# Mutating a nanobody against translationally-controlled tumor protein

The target was the translationally-controlled tumor protein homolog of *Labeo rohita*.

Target sequence: MIIYKDIITGDEMFSDIYKIKESENGMMIEVEGKMISRAEGEIDDALIGGNASAEVQDEGCESTTVSGVDIVLNHKLQETSYDKKSYTAYIKDYMKAVKAKLQEVAPDRVDPFMANAPAEVKKILGNIKNFQFFTGESMNPDGMIGLLDFREDGVTPYMLFFKDGLEIEKC

Starting nanobody, numbered sequentially along the chain: EVQLVESGGGVVQPGGSLRLSCAASGFTFSDYLMYWYRQAAGIERELIASISSKSHPIYVKSVKGRFTISRDNSENTMYLQMNSLRAEDTGLYYCAKGEPNRPVRRPPPRRPPDYWGQGTLVTVSS

Computed backbone of the complex, before any changes:
Amino acid sequence: MIIYKDIITGDEMFSDIYKIKESENGMMIEVEGKMISRAEGEIDDALIGGNASAEVQDEGCESTTVSGVDIVLNHKLQETSYDKKSYTAYIKDYMKAVKAKLQEVAPDRVDPFMANAPAEVKKILGNIKNFQFFTGESMNPDGMIGLLDFREDGVTPYMLFFKDGLEIEKC
Amino acid sequence: EVQLVESGGGVVQPGGSLRLSCAASGFTFSDYLMYWYRQAAGIERELIASISSKSHPIYVKSVKGRFTISRDNSENTMYLQMNSLRAEDTGLYYCAKGEPNRPVRRPPPRRPPDYWGQGTLVTVSS
Repeated sequence: MIIYKDIITGDEMFSDIYKIKESENGMMIEVEGKMISRAEGEIDDALIGGNASAEVQDEGCESTTVSGVDIVLNHKLQETSYDKKSYTAYIKDYMKAVKAKLQEVAPDRVDPFMANAPAEVKKILGNIKNFQFFTGESMNPDGMIGLLDFREDGVTPYMLFFKDGLEIEKC
Repeated sequence: EVQLVESGGGVVQPGGSLRLSCAASGFTFSDYLMYWYRQAAGIERELIASISSKSHPIYVKSVKGRFTISRDNSENTMYLQMNSLRAEDTGLYYCAKGEPNRPVRRPPPRRPPDYWGQGTLVTVSS
């Protein structure tokens, strides 16, 4: 299983269990999810390889059900909010942080990232009211913000992440 | 010895305001992420806001626009300004020491904070 982690914070943002595609210019990763409900504390079988069931013994106790986007629940992403002004301020600092990290670990990505990220930011700002915003489990303000939207059907969720803000970990 | 001391809690009417403080000692305050958590009766502590060593804040959706986190690194103090308080904001408010605010190549697995204050009680009632 491949885990996609925030290169700044190390937060696990998603894995390869979802339908994933890149944007045409390679700047964004689009992760398609689904709306789910599950018992609180239940682990998605896809996260554990799909061949073994988690042994969760919750007999005789009250249980609660949580509902939401599987990506958000599986990776404990934390919802926050942004408007055009606050996102503009955030993204300037985020781009600097990603640039600094790329200079260290992937220098050949620095120029393409800095050349192409502003156009993606402009698209995000133009559509800002349609997104829900999620930070990683740590709620580190310096980390990436995942953007949640829905397909034209109004029920299929997907999330957008900057590709250059992610690193992979093979498990 | 790490110490965190919250103050500023009290009883307020809905729509009112309070300012909480967290005095920190025993570590280099300016190097760390700092958190505010809250705990309503019968519920686990929930993370509501964090602030980086460079004073960049982030909030959970339920408090954004009403609460403002800030820090004064010269005084080793973090603040939470709470405006437009609602009954559901009632609870015990804790400050917590986070992770160092430095990039790491292989960050450890996410863990709850090891160091917490004693908490300060906020009651919002008419």

All structures and outcomes here were computed predictions, untested by experiment.

## The three CDRs around target Asn140, Pro141 and Asp142

The first mutant was L33T+P57F. In the binder, Leu33 of CDR1 lay against target Asn140, and Pro57 of CDR2 grazed target Pro141. Versus the parent sequence, the mutant was predicted to bind worse, and it was set aside. Thr33 only brushed target residues 140–142, and the binder shifted, losing hydrogen bonds to target Ser138 and Thr80. The shorter, more polar threonine may have given less support, although either mutation could have been responsible.

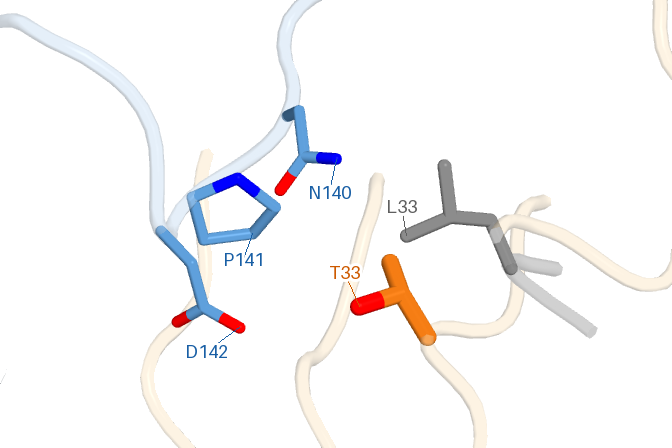
L33T beside target Asn140, Pro141 and Asp142, with the old side chain gray, the new one orange and target residues blue. Throughout, dashed lines are the polar contacts of just the one model drawn; the text follows the consensus of the predictions, so the two can differ.

I51K+P103F replaced two lightly engaged binder residues, Ile51 near target Pro141 and Pro103 of CDR3 near target Ile8 and Lys101. With the parent sequence as the baseline, the pair sharply lowered predicted affinity and was dropped. The binder could no longer be placed with confidence, so contacts offered no explanation. Ile51 usually faces a nanobody's core, where a charge could have disturbed CDR2.

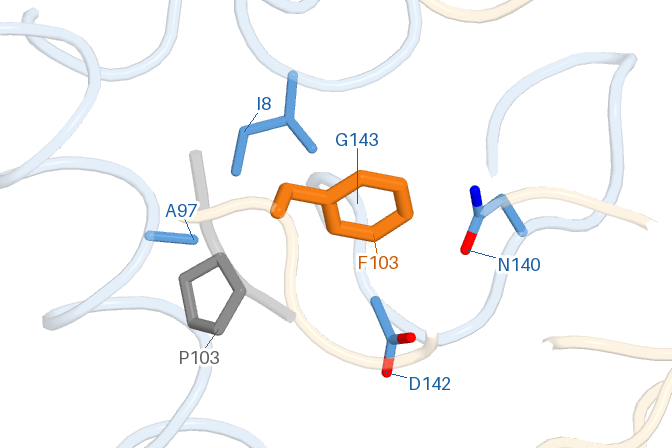
P103F with target Ile8, Ala97, Asn140, Asp142 and Gly143, the old binder overlaid on the new pose.

H56K+N101D changed His56 in CDR2 and Asn101 in CDR3, both hydrogen-bonded to target Asp142. The modelled interaction gained strength over the parent sequence, and both mutations were carried forward. Lys56 formed salt bridges with target Asp93 and Asp142 and rested against target Pro141, whereas Asp101 brought a like charge close to that same Asp142. The long, positive lysine plausibly outweighed this repulsion, but neither mutation was tested alone.

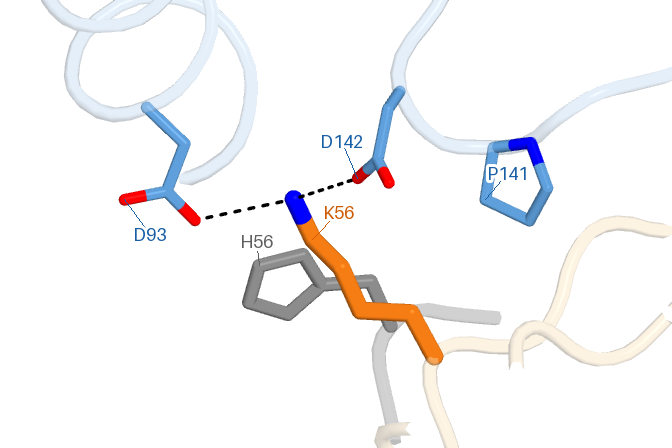
H56K with target Asp93, Pro141 and Asp142.

I58L altered a CDR2 residue nestled among target Thr80, Thr135, Met139 and Pro141. Versus the parent sequence, this mutant was predicted to bind better, and it became the new parent. Leu58 kept these contacts except the one with Thr80. Since the two side chains are equal in size, the gain probably came from shape, with leucine's more distant branch fitting this largely nonpolar patch better.

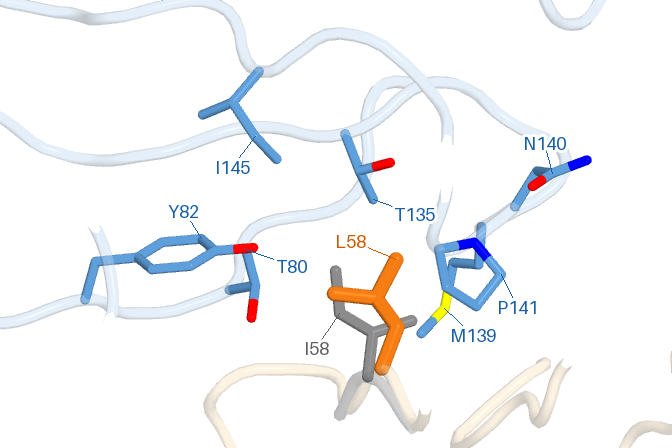
I58L among target residues including Thr80, Thr135, Met139 and Pro141.

## CDR3 near target Lys101 and Glu137

In V104K+P112I, the original Val104 had made a backbone hydrogen bond to target Lys101, while Pro112 had no lasting contact. With the parent sequence as the baseline, predicted affinity stayed about level, and the parent was retained. Neither new residue engaged the target steadily, and neighboring CDR3 contacts rearranged, suggesting that the lost hydrogen bond had contributed little.

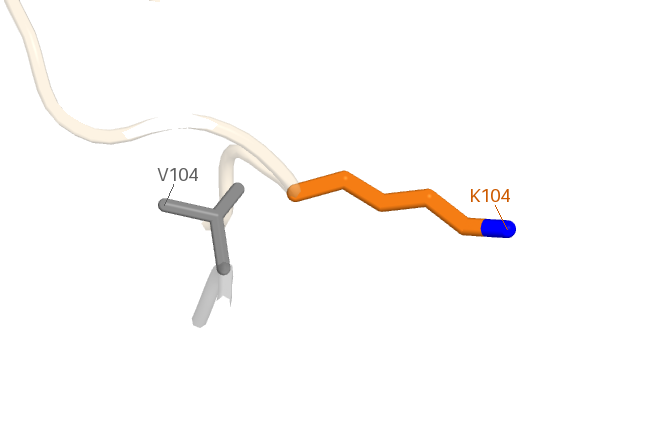
V104K, the old binder overlaid on the new pose, with no target residue close enough to draw.

V104K+P109R again replaced the valine bonded to target Lys101, together with Pro109, which lacked a steady partner. The modelled interaction roughly kept the strength of the parent sequence, and the mutant was not adopted. Lys104 preserved the backbone bond, and binder Arg109 and Arg105 formed salt bridges with target Glu137 and Glu104, respectively. Such pairs on a flexible loop may only have repaid the cost of ordering and desolvating them.

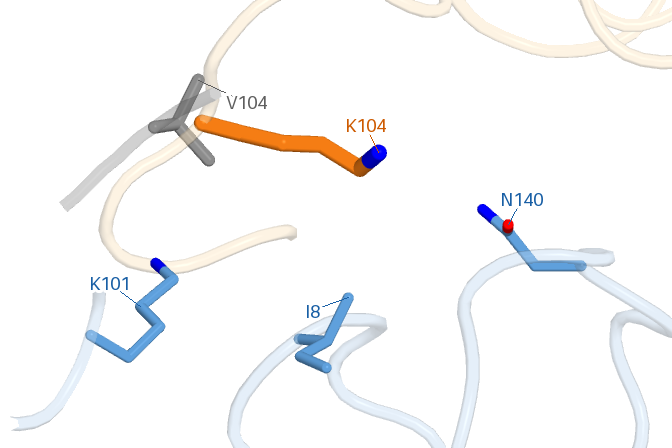
V104K with target Ile8, Lys101 and Asn140.

P57A+V104K changed the proline that grazed target Pro141 and the same valine beside target Lys101. Versus the parent sequence, it was predicted to bind about equally well and was not kept. Ala57 still grazed its neighbor, Lys104 skimmed target Ile8, Thr9 and Gly10, and binder Lys56 lost its salt bridge to target Asp142. In three pairings, Lys104 had found no consistent role.

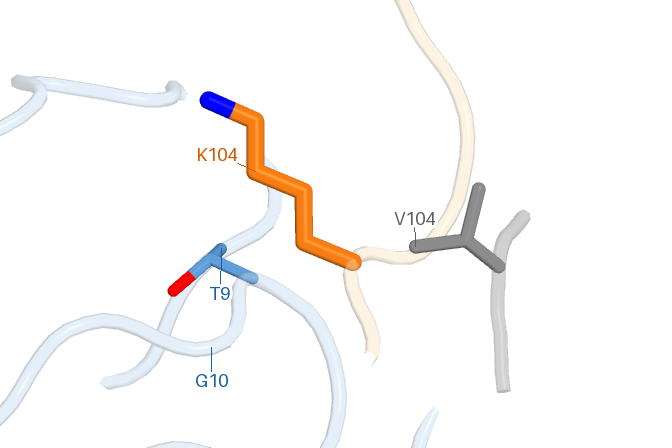
V104K with target Thr9 and Gly10, the old binder overlaid on the new pose.

R110E+P112I reversed the charge of Arg110, which leaned on target Ser138, and replaced the unengaged Pro112. The pair kept predicted affinity near that of the parent sequence, which stayed in place. Glu110 sat near the like-charged target Glu12, Ile112 found no steady partner, and CDR3 lost its backbone bonds to target Lys101. The loop apparently had enough freedom to absorb these changes.

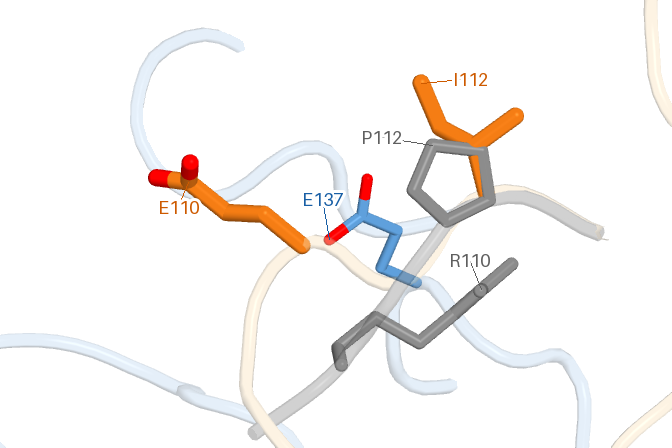
R110E+P112I with target Glu137, the old binder overlaid on the new pose.

## The CDRs facing target Asp93, Lys101 and Asn140

K56S+R105N replaced Lys56, which bridged target Asp93 and Asp142, and Arg105, whose backbone bonded to target Lys101. The modelled interaction lost strength against the parent sequence, and the mutant was discarded. Ser56 still touched target Pro141 but could form neither salt bridge, and Asn105 scarcely reached target Lys101. Earlier mutants had lost the Arg105 bond without penalty, so removal of Lys56 was the likelier cause, though it was not isolated.

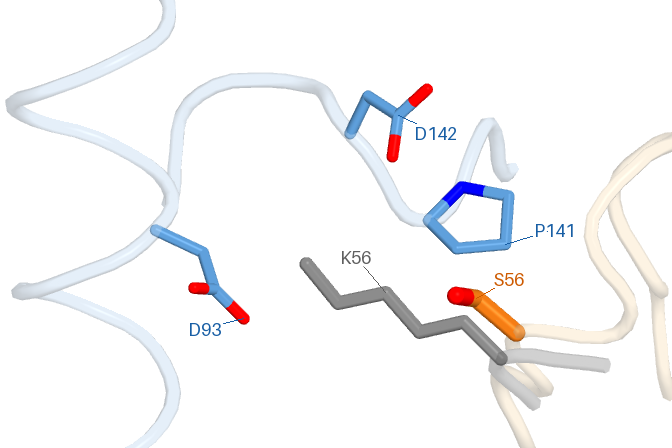
K56S with target Asp93, Pro141 and Asp142.

P57F+R105D altered the proline near target Pro141 and the arginine bonded to target Lys101. Versus the parent sequence, it was predicted to bind far worse and was rejected. No reliable binding arrangement emerged, leaving the cause uncertain. Both mutants containing Phe57 had fared poorly while Ala57 was tolerated, which hinted at a limit on bulk, but the charge reversal at binder position 105 could also have mattered.

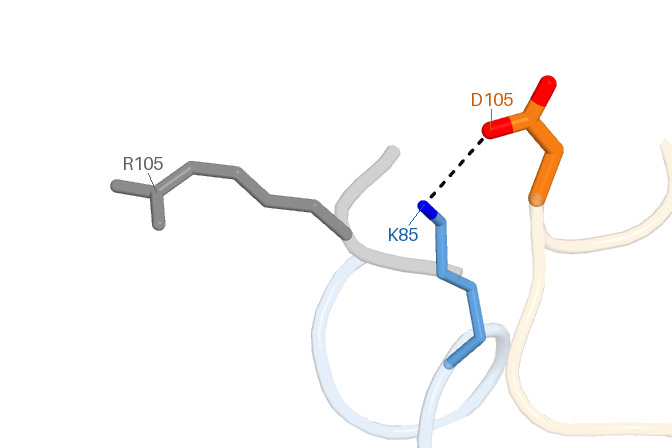
R105D with target Lys85, the old binder overlaid on the new pose.

R102G removed a CDR3 side chain that had no persistent contact with the target. With the parent sequence as the baseline, computed affinity was essentially unchanged, and the mutation was not retained. Gly102 was equally unengaged, while binder Arg105 traded target Lys101 for Ile8 and Thr9. Arg102 therefore seemed dispensable to the interface.

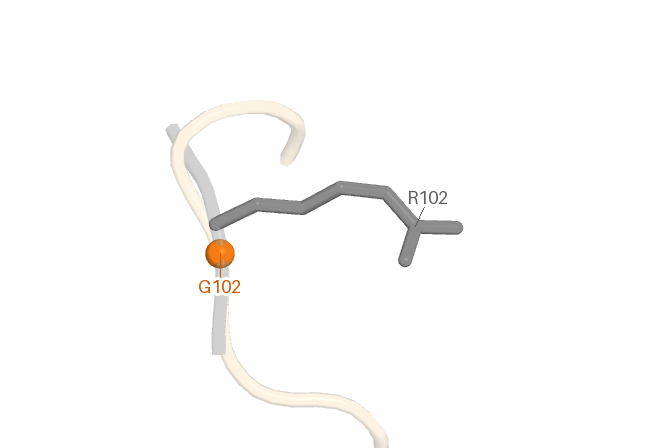
R102G, with no target residue close enough to draw.

L33I exchanged the CDR1 leucine lying against target Asn140 for its isomer. The modelled interaction probably lost strength against the parent sequence, so Leu33 stayed. Ile33 touched the same target residue, and the contacts did not explain the difference. Isoleucine and the earlier threonine both branch next to the backbone, a shape that may have suited this site less well.

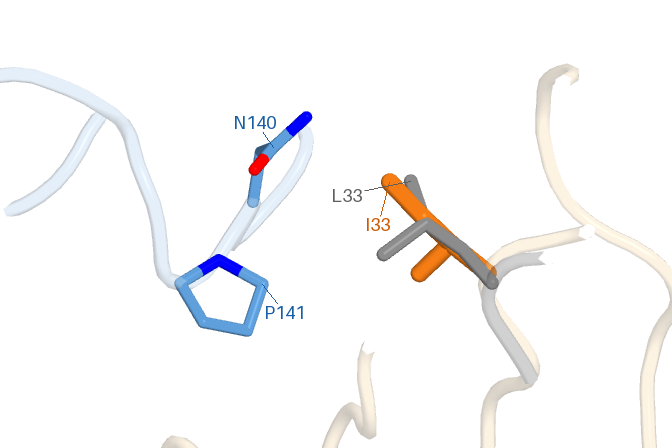
L33I with target Asn140 and Pro141.

## The flanks at target Thr9, Thr80 and Ser138

P107I changed a CDR3 proline that rested on target Thr9 and Gly10. Versus the parent sequence, the mutant was predicted to bind about equally well and was not taken forward. Ile107 covered the same residues, while the loop lost contacts with target Lys101 and Ser138. Any benefit of the larger side chain may have been offset by those losses.

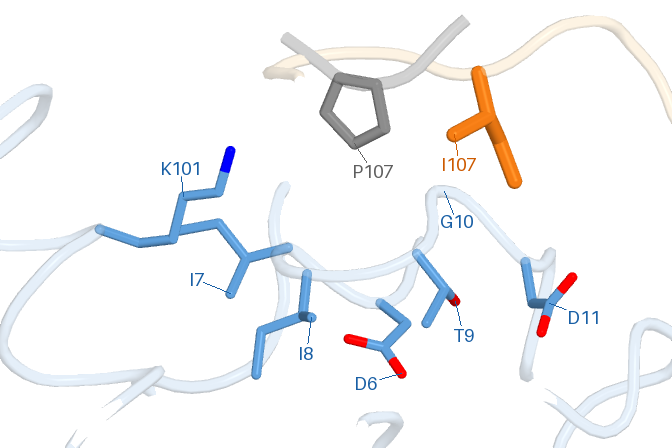
P107I with target Asp6 through Asp11 and Lys101.

Y59L+P107L replaced Tyr59 of CDR2, whose backbone bonded to target Thr80, and the same proline on target Thr9 and Gly10. With the parent sequence as the baseline, the pair raised predicted affinity, and both mutations were kept. Each leucine preserved its predecessor's contacts, so no new partner accounted for the gain. One possibility was that leucine fitted the shallow surface at target Gly10 better than proline or isoleucine had.

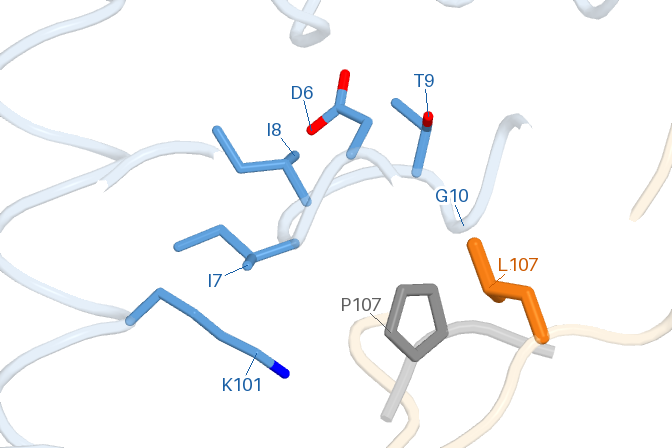
P107L with target Asp6 through Gly10 and Lys101.

L59Y+V104K reverted Leu59, bonded through its backbone to target Thr80, and replaced Val104, now only brushing target Lys101. The modelled interaction kept about the strength of the parent sequence, which was retained. Tyr59 made the same backbone bond, and Lys104 remained marginal. Because mutants with V104K had been neutral before, this pointed to Leu107 as the likelier source of the preceding gain, without strictly isolating it.

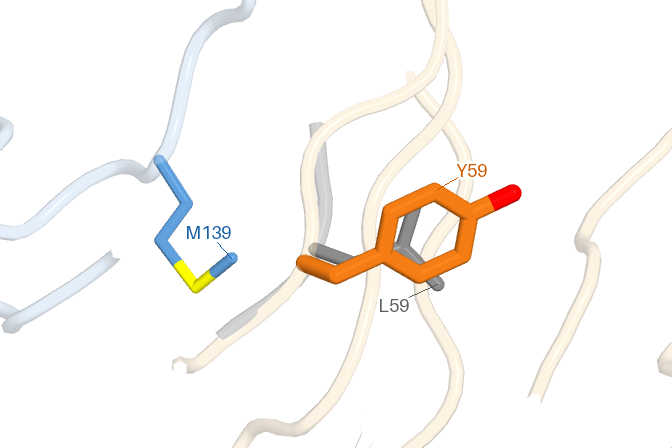
L59Y with target Met139.

P109R+R110D changed the unengaged Pro109 and its neighbor Arg110, which lightly touched target Glu137 and Ser138. Versus the parent sequence, the mutant was predicted to bind worse and was dropped. Neither new residue held a steady contact, and the binder shifted, moving its Leu33 from target Asn140 to Pro141. Arg109 and an acidic residue at 110 had each been tolerated in an earlier parent, so the loss may have reflected their combination, the shorter aspartate or the altered loop.

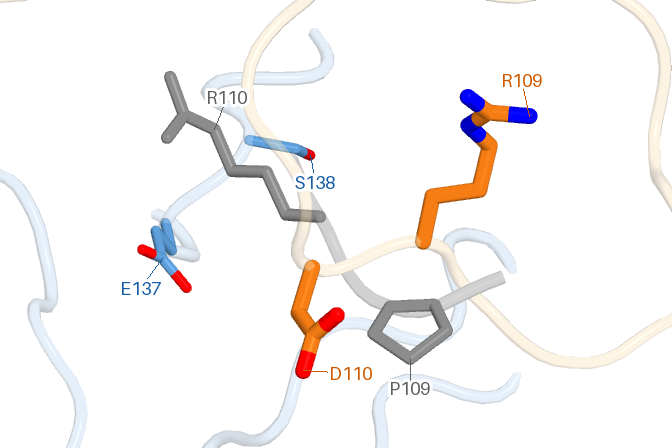
P109R+R110D with target Glu137 and Ser138.

## The whole interface

The best design was H56K+I58L+Y59L+N101D+P107L. It had a confidently modelled interface and was predicted to bind far better than the starting nanobody.

Final sequence: EVQLVESGGGVVQPGGSLRLSCAASGFTFSDYLMYWYRQAAGIERELIASISSKSKPLLVKSVKGRFTISRDNSENTMYLQMNSLRAEDTGLYYCAKGEPDRPVRRLPPRRPPDYWGQGTLVTVSS

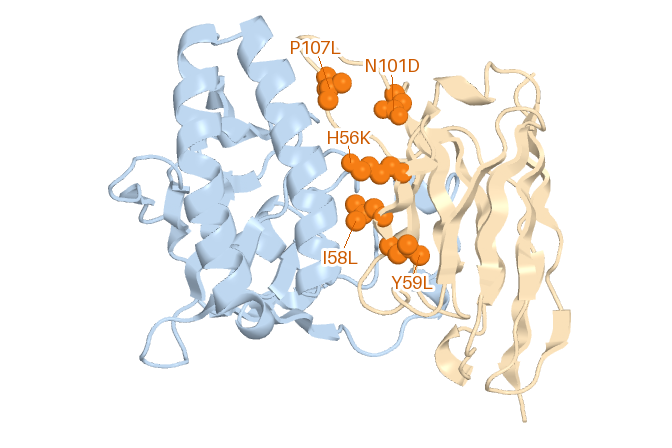
The final complex, with the target pale blue, the binder pale orange and side chains that differ from the start as orange spheres.

The predictions favored a binder centered on the target loop from Ser138 to Asp142. Binder Leu47, Leu58 and Val60 gathered around target Met139, while binder Tyr35 and Ser50 hydrogen-bonded to the loop's backbone. Alongside, binder Lys61 paired with target Glu79, and binder Lys64 bonded to the backbone of target Ser81. Of these positions only 58 was varied, and leucine there was the one gain traced to a single mutation.

Around this center, the predictions appeared to favor a long, positive side chain at binder position 56 to reach target Asp93 and Asp142, leucine at 33 against target Asn140, and leucine at 107 over target Thr9 and Gly10. Binder position 59 acted through its backbone and accepted tyrosine or leucine, while Asp101 was never shown to help by itself. Mutations at binder positions 102, 104, 109 and 112 brought no predicted gain, even with added salt bridges.

The predictions argued against removing binder Lys56 and, more tentatively, against side chains branched next to the backbone at position 33. They also disfavored the combinations that gave the binder Phe57, Lys51 with Phe103, Asn or Asp at 105, or Arg109 with Asp110.